The target is a bacterial hemerythrin-like domain-containing protein.

Target sequence: MSDPSQGLKEFFTLEHRQCDGKWAEVESAVGAGAADAVATSWSAFQSDLQKHLRMEEEVLFPAFEQATGMTEGGPTFVMRSEHEQMRGLLEQMGAAADGGEHEELIDLGDTLLMLIQQHNQKEEHMLYPMAEQALAADWTKIRERLAEY

Starting binder sequence: MSVLQQFMEIMKSAVKAKSVKDLRKLMKVAKKIEKENPEAKAQAAFVKEFLNFQIALQKKKEKEEAKKQ

In silico complex, binder last:
Amino acid sequence: MSDPSQGLKEFFTLEHRQCDGKWAEVESAVGAGAADAVATSWSAFQSDLQKHLRMEEEVLFPAFEQATGMTEGGPTFVMRSEHEQMRGLLEQMGAAADGGEHEELIDLGDTLLMLIQQHNQKEEHMLYPMAEQALAADWTKIRERLAEY
Amino acid sequence: MSVLQQFMEIMKSAVKAKSVKDLRKLMKVAKKIEKENPEAKAQAAFVKEFLNFQIALQKKKEKEEAKKQ
């Protein structure tokens, strides 16, 4: 169960680290030549990343937009656009994984990781601190919604 | 007011801005804050990238309005 003293920035930053760990498991499975482990670890990574993106798009970003008034053309618009770029890569990676093309999966994954790292730095350094300030009064309720994912 | 709060106010103003001129004024303010607070270079980079995005959107909007005349 989540630590009730955990703030918004810490919650989402930890989500980023968990996703990072899942990708490292895919890389390890490919390096070991373990086809069953590649399929399992890829499925887990894809599921966790998609869940994280949905938590942001369905809960965090709307709450931030409402609290700050920054909607059309705001920073969450940029973040949503980058999420769509990630989904495009995930689709290609899924096809590579389904076809047993593990070298292609890793090549596409290197591209995705670079995109994720740039994206996550923006969130961790600016968006999450801003959201933590703007949503302080609502965080307990928001956290309860996030626990349903 | 903290640097994070100053940058957030710049971003809020940028979303409401109605001209490229106003957005460029906000860019000057962001660059001044960056110069005065070198430890906030990563935050300033984010804000400047956001302002450049807003300027590009506003330029497109102004170009489309000019075509209607």

All structures here are computed, so every effect on binding is a prediction rather than a measurement.

Would the binder's M11F/L57K mutant be a stronger or a weaker predicted candidate than the starting design?

Prediction: Stronger, it seems. In the binder's first helix, Met11 rests on the target's Pro75 and Met130; Phe11 also reaches Met70 and Met126. A broad ring plausibly fills this nonpolar patch better, though the replacements are not tested separately. Position 57, in the third helix, makes no lasting contact either way. Both replacements are kept, and this mutant becomes the current lead.

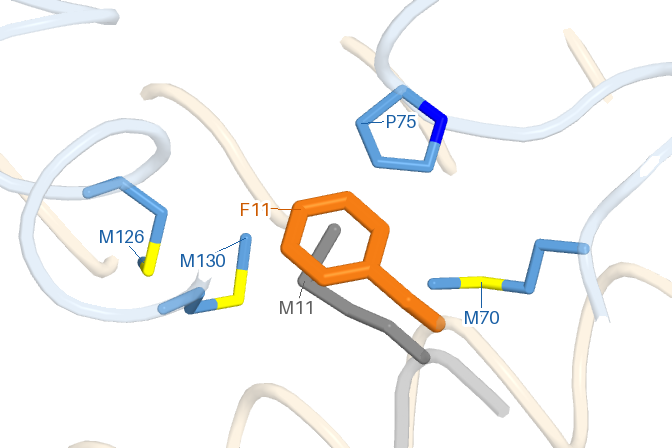
M11F beside the target's Met70, Pro75, Met126 and Met130, with the old side chain gray, the new one orange and target residues blue. The close-ups each come from a single predicted structure, whose polar contacts are dashed; the discussion ignores those that don't recur across predictions.

Does modeled binding get worse or better with L4F and Q5R?

Prediction: Much worse, most likely. In the first helix, Phe4 keeps the leucine's contacts with the target's Pro129, Met130 and Gln133 and adds Met126, while Arg5 loses a faint touch on Gln133. The binder's Met8 leaves the target's Phe64 and Thr68, so the bulkier ring may shift the helix.

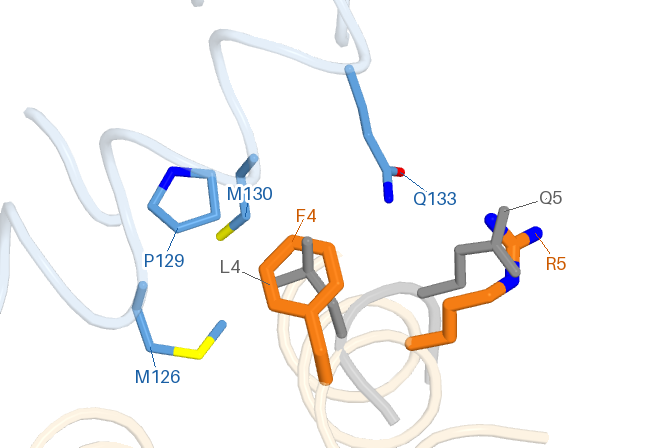
L4F and Q5R near the target's Met126, Pro129, Met130 and Gln133.

Is the F7L/F11M mutant expected to be affinity-enhancing, affinity-reducing or neutral?

Prediction: Strongly affinity-reducing. Phe7, in the first helix, lies against the target's Met126, which Leu7 only grazes. Returning to Met11 also gives up Met126. Removing both rings probably leaves that hydrophobic side chain poorly covered.

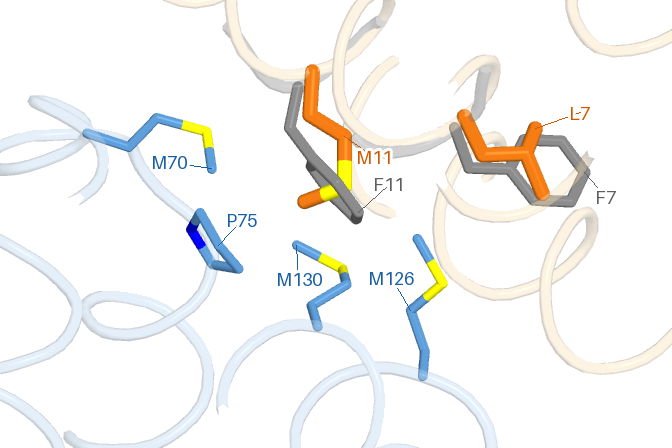
F7L and F11M with the target's Met70, Pro75, Met126 and Met130.

Suppose L4M and V47I were present. Would the model make this a poorer binder?

Prediction: Yes, a far poorer one. Met4 meets the same target residues as leucine: Pro129, Met130 and Gln133. In the third helix, Ile47 presses on the target's Met126, which valine only brushes. The contacts do not explain the drop.

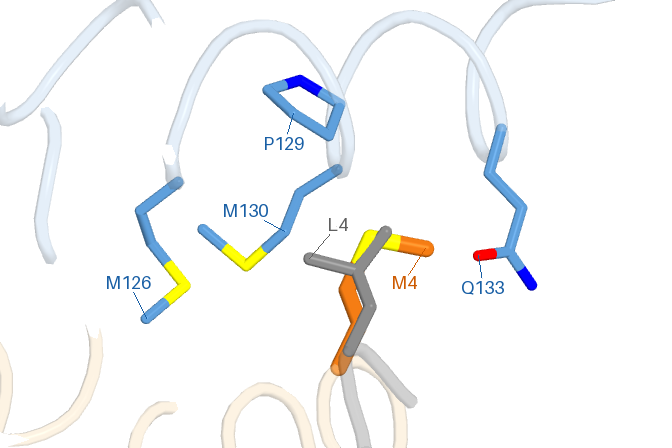
L4M near the target's Met126, Pro129, Met130 and Gln133.

Do F11W and K12E compromise predicted binding relative to the current lead?

Prediction: Yes, severely. Trp11 hydrogen-bonds to the target's Gly73 backbone and reaches Gly74 and Val78, but leaves Met130. Glu12 loses the lysine's contact with the target's Met70, and the binder's Phe7 and Val15 lose their partners too. Tryptophan may be too large here, though the charge reversal could also matter.

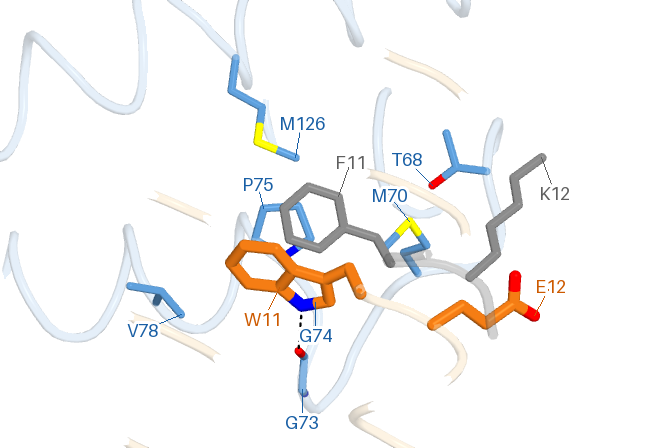
F11W and K12E with the target's Met70, Gly73, Pro75, Met126 and nearby residues.

Would the F46M/V47I mutant be a stronger or a weaker candidate in the model?

Prediction: Much weaker, it seems. From the third helix, Phe46 spans the target's Pro75, Val78, Met79, Lys122 and Met126. The slimmer Met46 misses Val78 and Met79, while Ile47 again leans on Met126. Lost ring packing is a plausible cause, but V47I has now appeared in two poor mutants and may share the blame.

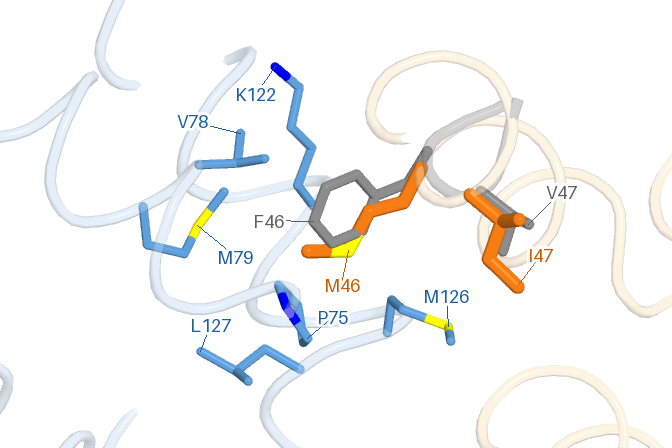
F46M and V47I among the target's Pro75, Val78, Met79, Lys122, Met126 and Leu127.

With F7I and V15R, is binding expected to get worse or better?

Prediction: Far worse, most likely. In the current lead, Phe7 covers the target's Met126, and Val15, further along the first helix, covers Met70. The mutant cannot be placed reliably, so its contacts are unknown. Losing a ring and putting a charge beside methionine could each disturb the fit.

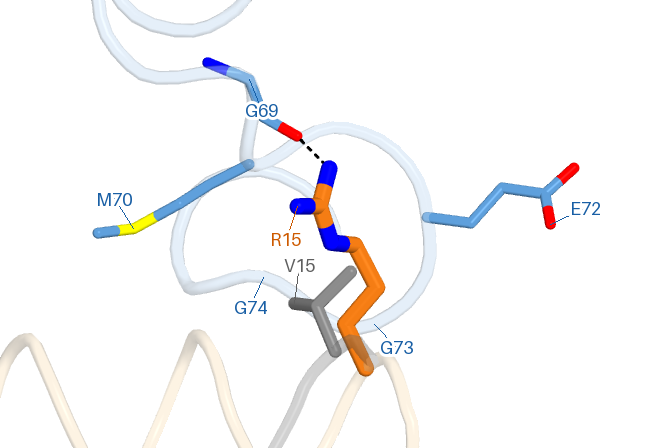
V15R near the target's Gly69, Met70, Glu72, Gly73 and Gly74.

How would you classify the predicted effect of F11M with Q54R: affinity-enhancing, affinity-reducing or neutral?

Prediction: Roughly neutral, so the current lead stays. Met11 gives up the target's Met126, but the binder's Leu4 picks it up. In the third helix, Arg54 hydrogen-bonds to the target's Gly73 backbone, which glutamine scarcely reaches. These changes may offset each other. Since Met11 is tolerated here, the earlier F7L/F11M result casts suspicion on losing Phe7.

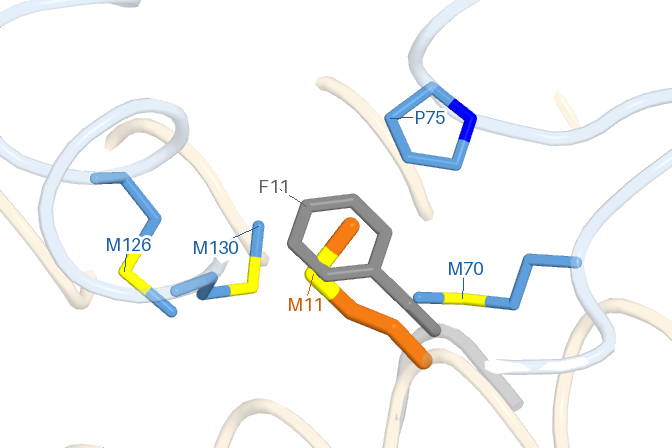
F11M beside the target's Met70, Pro75, Met126 and Met130.

Suppose the binder carried A42V and F50W. Would its predicted binding be poorer?

Prediction: Yes, much poorer. Both sit in the third helix. Val42 adds the target's Gln121 to the alanine's contact with His125. Trp50 hydrogen-bonds to the backbone of the target's Gly73 and Gly74, but loses the phenylalanine's contact with Pro75. Polar bonds at an exposed loop may be poor compensation for ring packing against proline.

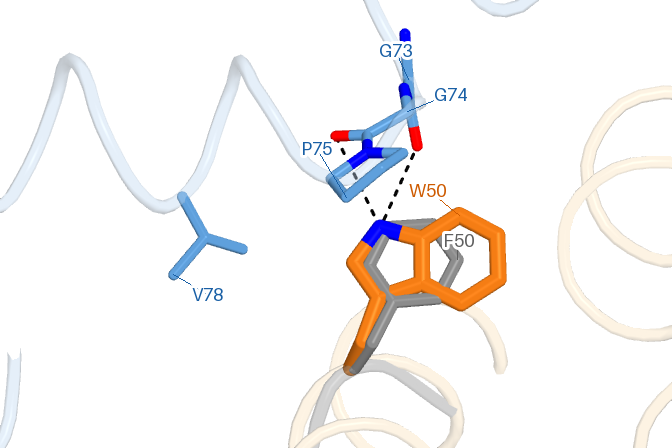
F50W with the target's Gly73, Gly74, Pro75 and Val78.

Do A42I and Q54H compromise modeled binding compared with the current lead?

Prediction: No, they improve it. Ile42 reaches the target's Gln121 as well as His125. His54 both rests against the target's Gly73 and hydrogen-bonds to its backbone, where Gln54 makes only a glancing contact. Glycine leaves its backbone accessible, which may suit a flat, polar ring. Either replacement could be responsible, and both join the current lead.

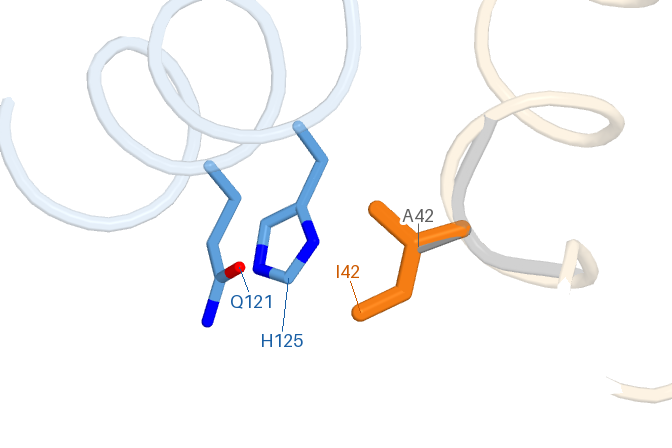
A42I beside the target's Gln121 and His125.

Would R24E with F53I make a stronger or a weaker predicted candidate?

Prediction: Stronger, it seems. Position 24, in the second helix, has no stable target contact with either charge. In the third helix, Phe53 lies on the target's Phe77, whereas Ile53 merely skims Val78. The binder's Glu49 gains packing against its salt-bridge partner, the target's Lys122, but the contacts do not clearly explain the improvement. Both replacements are carried forward.

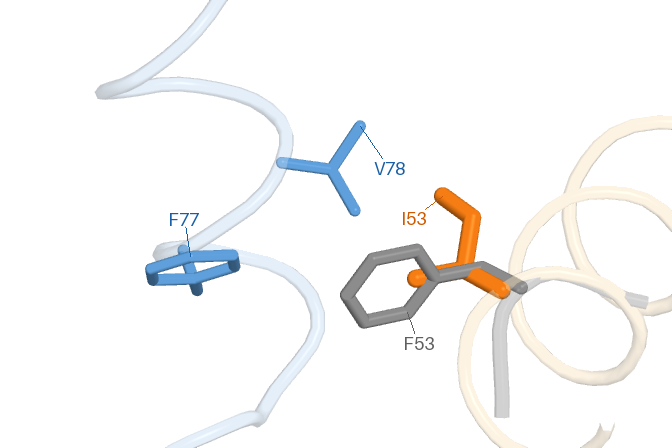
F53I near the target's Phe77 and Val78.

Does computed binding get worse or better with I42R and Q43L?

Prediction: Much worse, most likely. Like the isoleucine, Arg42 touches the target's His125, and it also hydrogen-bonds to Gln121. Next door, Gln43 lies against the target's His125 and Met126, but Leu43 retains only Met126. The binder's Phe7 loses Met126 and its Phe46 loses Pro75, suggesting a disturbance of the central packing.

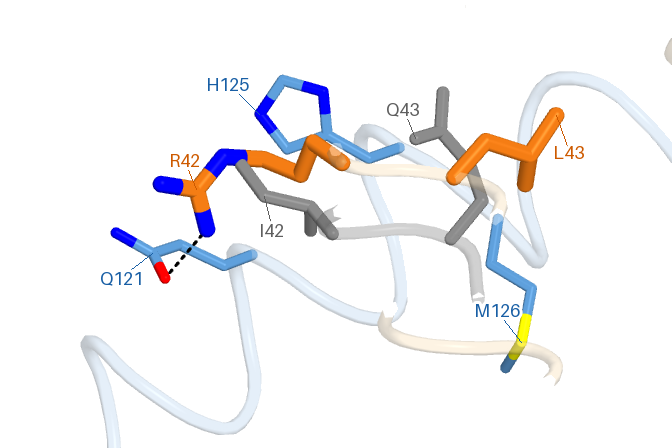
I42R and Q43L with the target's Gln121, His125 and Met126.

Should the K12N/Q43Y mutant be predicted as affinity-enhancing, affinity-reducing or neutral?

Prediction: Strongly affinity-reducing. In the current lead, Lys12 stretches across the target's Thr68 and Met70; the shorter Asn12 reaches only Met70. Tyr43 keeps the glutamine's partners, yet the binder's Met8 leaves the target's Phe64 and Thr68. Lost reach at 12 or excess bulk at 43 could be responsible.

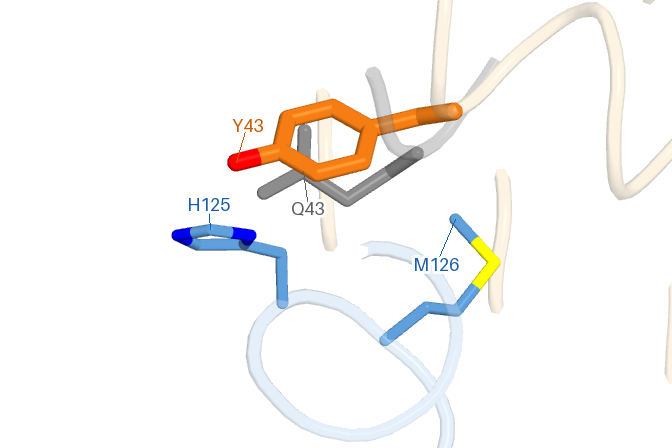
Q43Y beside the target's His125 and Met126.

Suppose I42T and F46E were introduced. Would you expect a poorer binder?

Prediction: Yes, a far poorer one. Thr42 still meets the target's His125. Glu46 keeps only the target's Lys122, abandoning Pro75, Val78, Met79 and Met126. A carboxylate probably suits this largely hydrophobic surface badly, even with a lysine nearby.

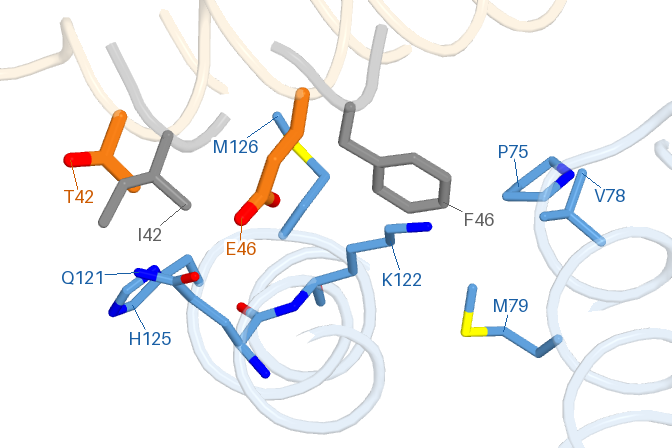
I42T and F46E among the target's Pro75, Val78, Met79, Lys122, His125 and neighboring residues.

Do F46L and E49Y compromise predicted binding relative to the current lead?

Prediction: Yes, greatly. Leu46 holds the target's Lys122 and Met126 but misses Pro75, Val78 and Met79. Tyr49 trades an unfavorable approach to the target's Glu82 for a hydrogen bond, at the price of the glutamate's salt bridge to Lys122. That price, the missing ring at 46, or both may outweigh the gain.

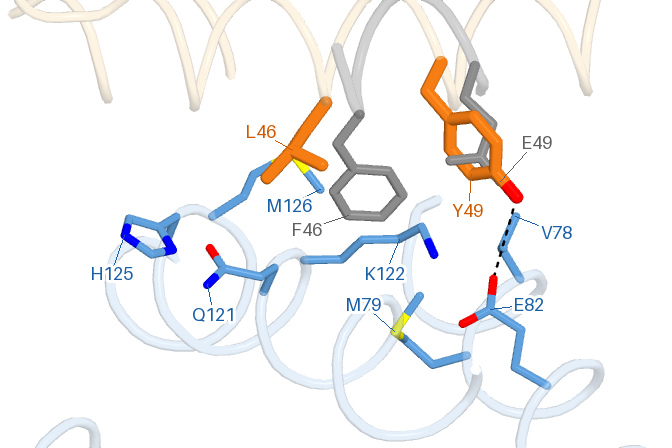
F46L and E49Y with the target's Val78, Met79, Glu82, Lys122, Met126 and nearby residues.

Would the F7K/K12E mutant be a stronger or a weaker modeled candidate?

Prediction: Weaker, it seems. Lys7 still lies against the target's Met126, presumably using its hydrocarbon stem, while Glu12 keeps Met70 but loses Thr68. The binder's Phe46 also slips off the target's Pro75. A charge beside methionine and a shorter side chain at 12 could each contribute.

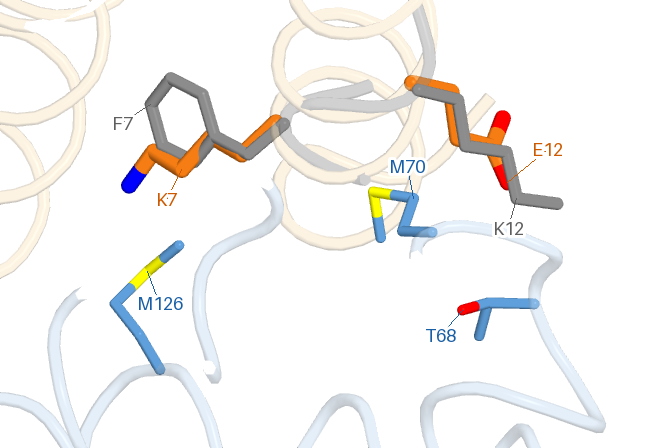
F7K and K12E near the target's Thr68, Met70 and Met126.

Is binding predicted to get worse or better with M8Y and I42K?

Prediction: Most likely neither, and the current lead is retained. In the first helix, Met8 touches the target's Phe64, Thr68 and Met130; Tyr8 swaps Phe64 for Met70. Lys42 keeps the target's His125 and adds packing and a backbone-mediated hydrogen bond with Gln121. Gains and losses appear to balance.

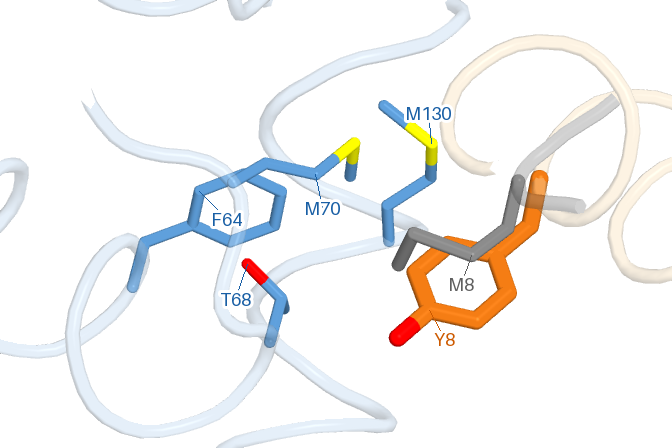
M8Y among the target's Phe64, Thr68, Met70 and Met130.

Would the model class F50H with H54W as affinity-enhancing, affinity-reducing or neutral?

Prediction: Strongly affinity-reducing. His50 hydrogen-bonds to the target's Gly73 backbone but loses Pro75 and Val78. Trp54 spreads over the target's Glu72, Gly73 and Phe77, without the hydrogen bond His54 makes. As with Trp50, a polar bond replaces packing on proline, which may again be a poor exchange.

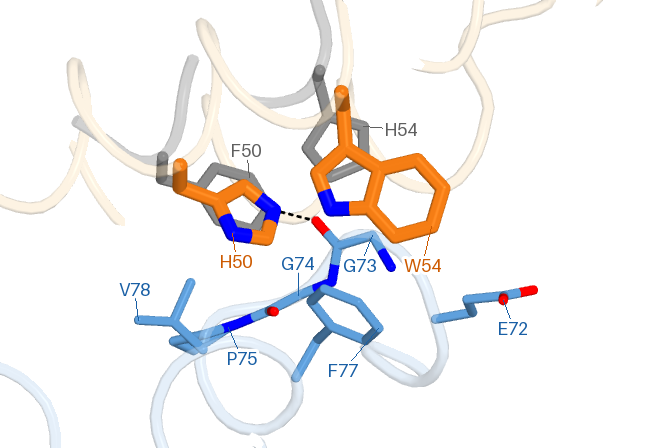
F50H and H54W along the target's Glu72, Gly73, Gly74, Pro75, Phe77 and Val78.

Suppose I42R and Q43S were present. Would the predicted binder be poorer?

Prediction: No, about as good as before, so neither is adopted. Arg42 again hydrogen-bonds to the target's Gln121. Ser43 gives up the glutamine's packing but hydrogen-bonds to the target's His125 backbone, while the binder's Leu4 gains Met126. This mutant differs from I42R/Q43L only at 43, which points to leucine as the earlier problem and suggests a preference for a modest polar side chain.

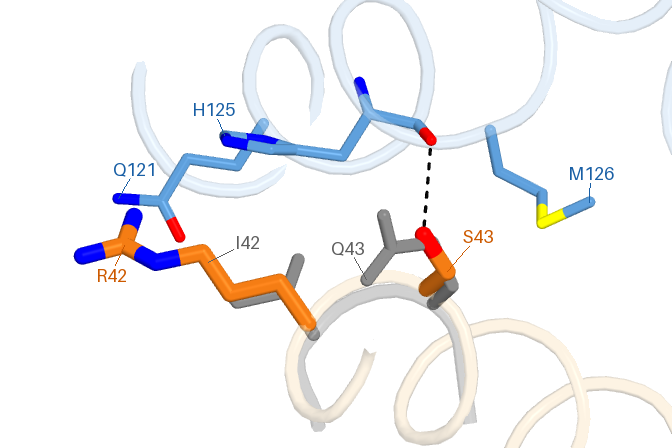
I42R and Q43S beside the target's Gln121, His125 and Met126.

The best design overall carries M11F, R24E, A42I, F53I, Q54H and L57K, and is predicted to bind far better than the starting design.

Final binder sequence: MSVLQQFMEIFKSAVKAKSVKDLEKLMKVAKKIEKENPEAKIQAAFVKEFLNIHIAKQKKKEKEEAKKQ

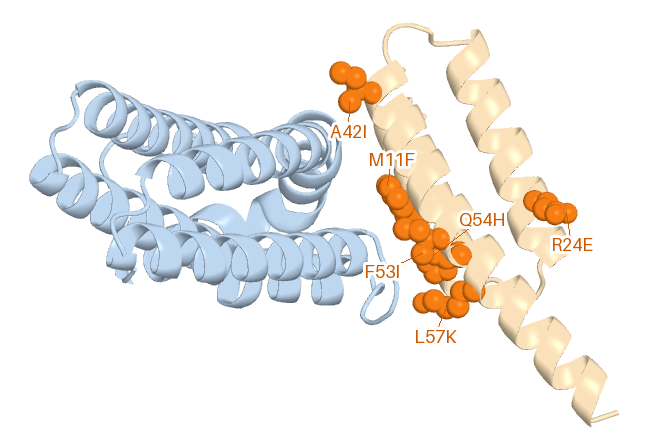
The final complex, with the target pale blue, the binder pale orange and side chains that differ from the start as orange spheres.

The predictions favor a binder whose first and third helices cover the target's hydrophobic patch around Met70, Pro75, Met126 and Met130. Phenylalanines at binder positions 7, 11, 46 and 50 form the center, although methionine at 11 is tolerated alongside Arg54. Leu4, Met8, Val15 and the long stem of Lys12 extend the cover.

At the rim, the models favor Glu49 paired with the target's Lys122, His54 bonded to the Gly73 backbone, and glutamine or serine at 43. Binder position 42 accommodates isoleucine, lysine or arginine near the target's Gln121 and His125, and 53 needs no aromatic ring.

Because replacements come in pairs, most warnings are inferences. The predictions argue against giving up the ring at 7 or 46, tryptophan at 11 or 50, leucine or tyrosine at 43, isoleucine at 47 and shortening the side chain at 12. Above all, they disfavor adding a hydrogen bond at the expense of the central hydrophobic packing.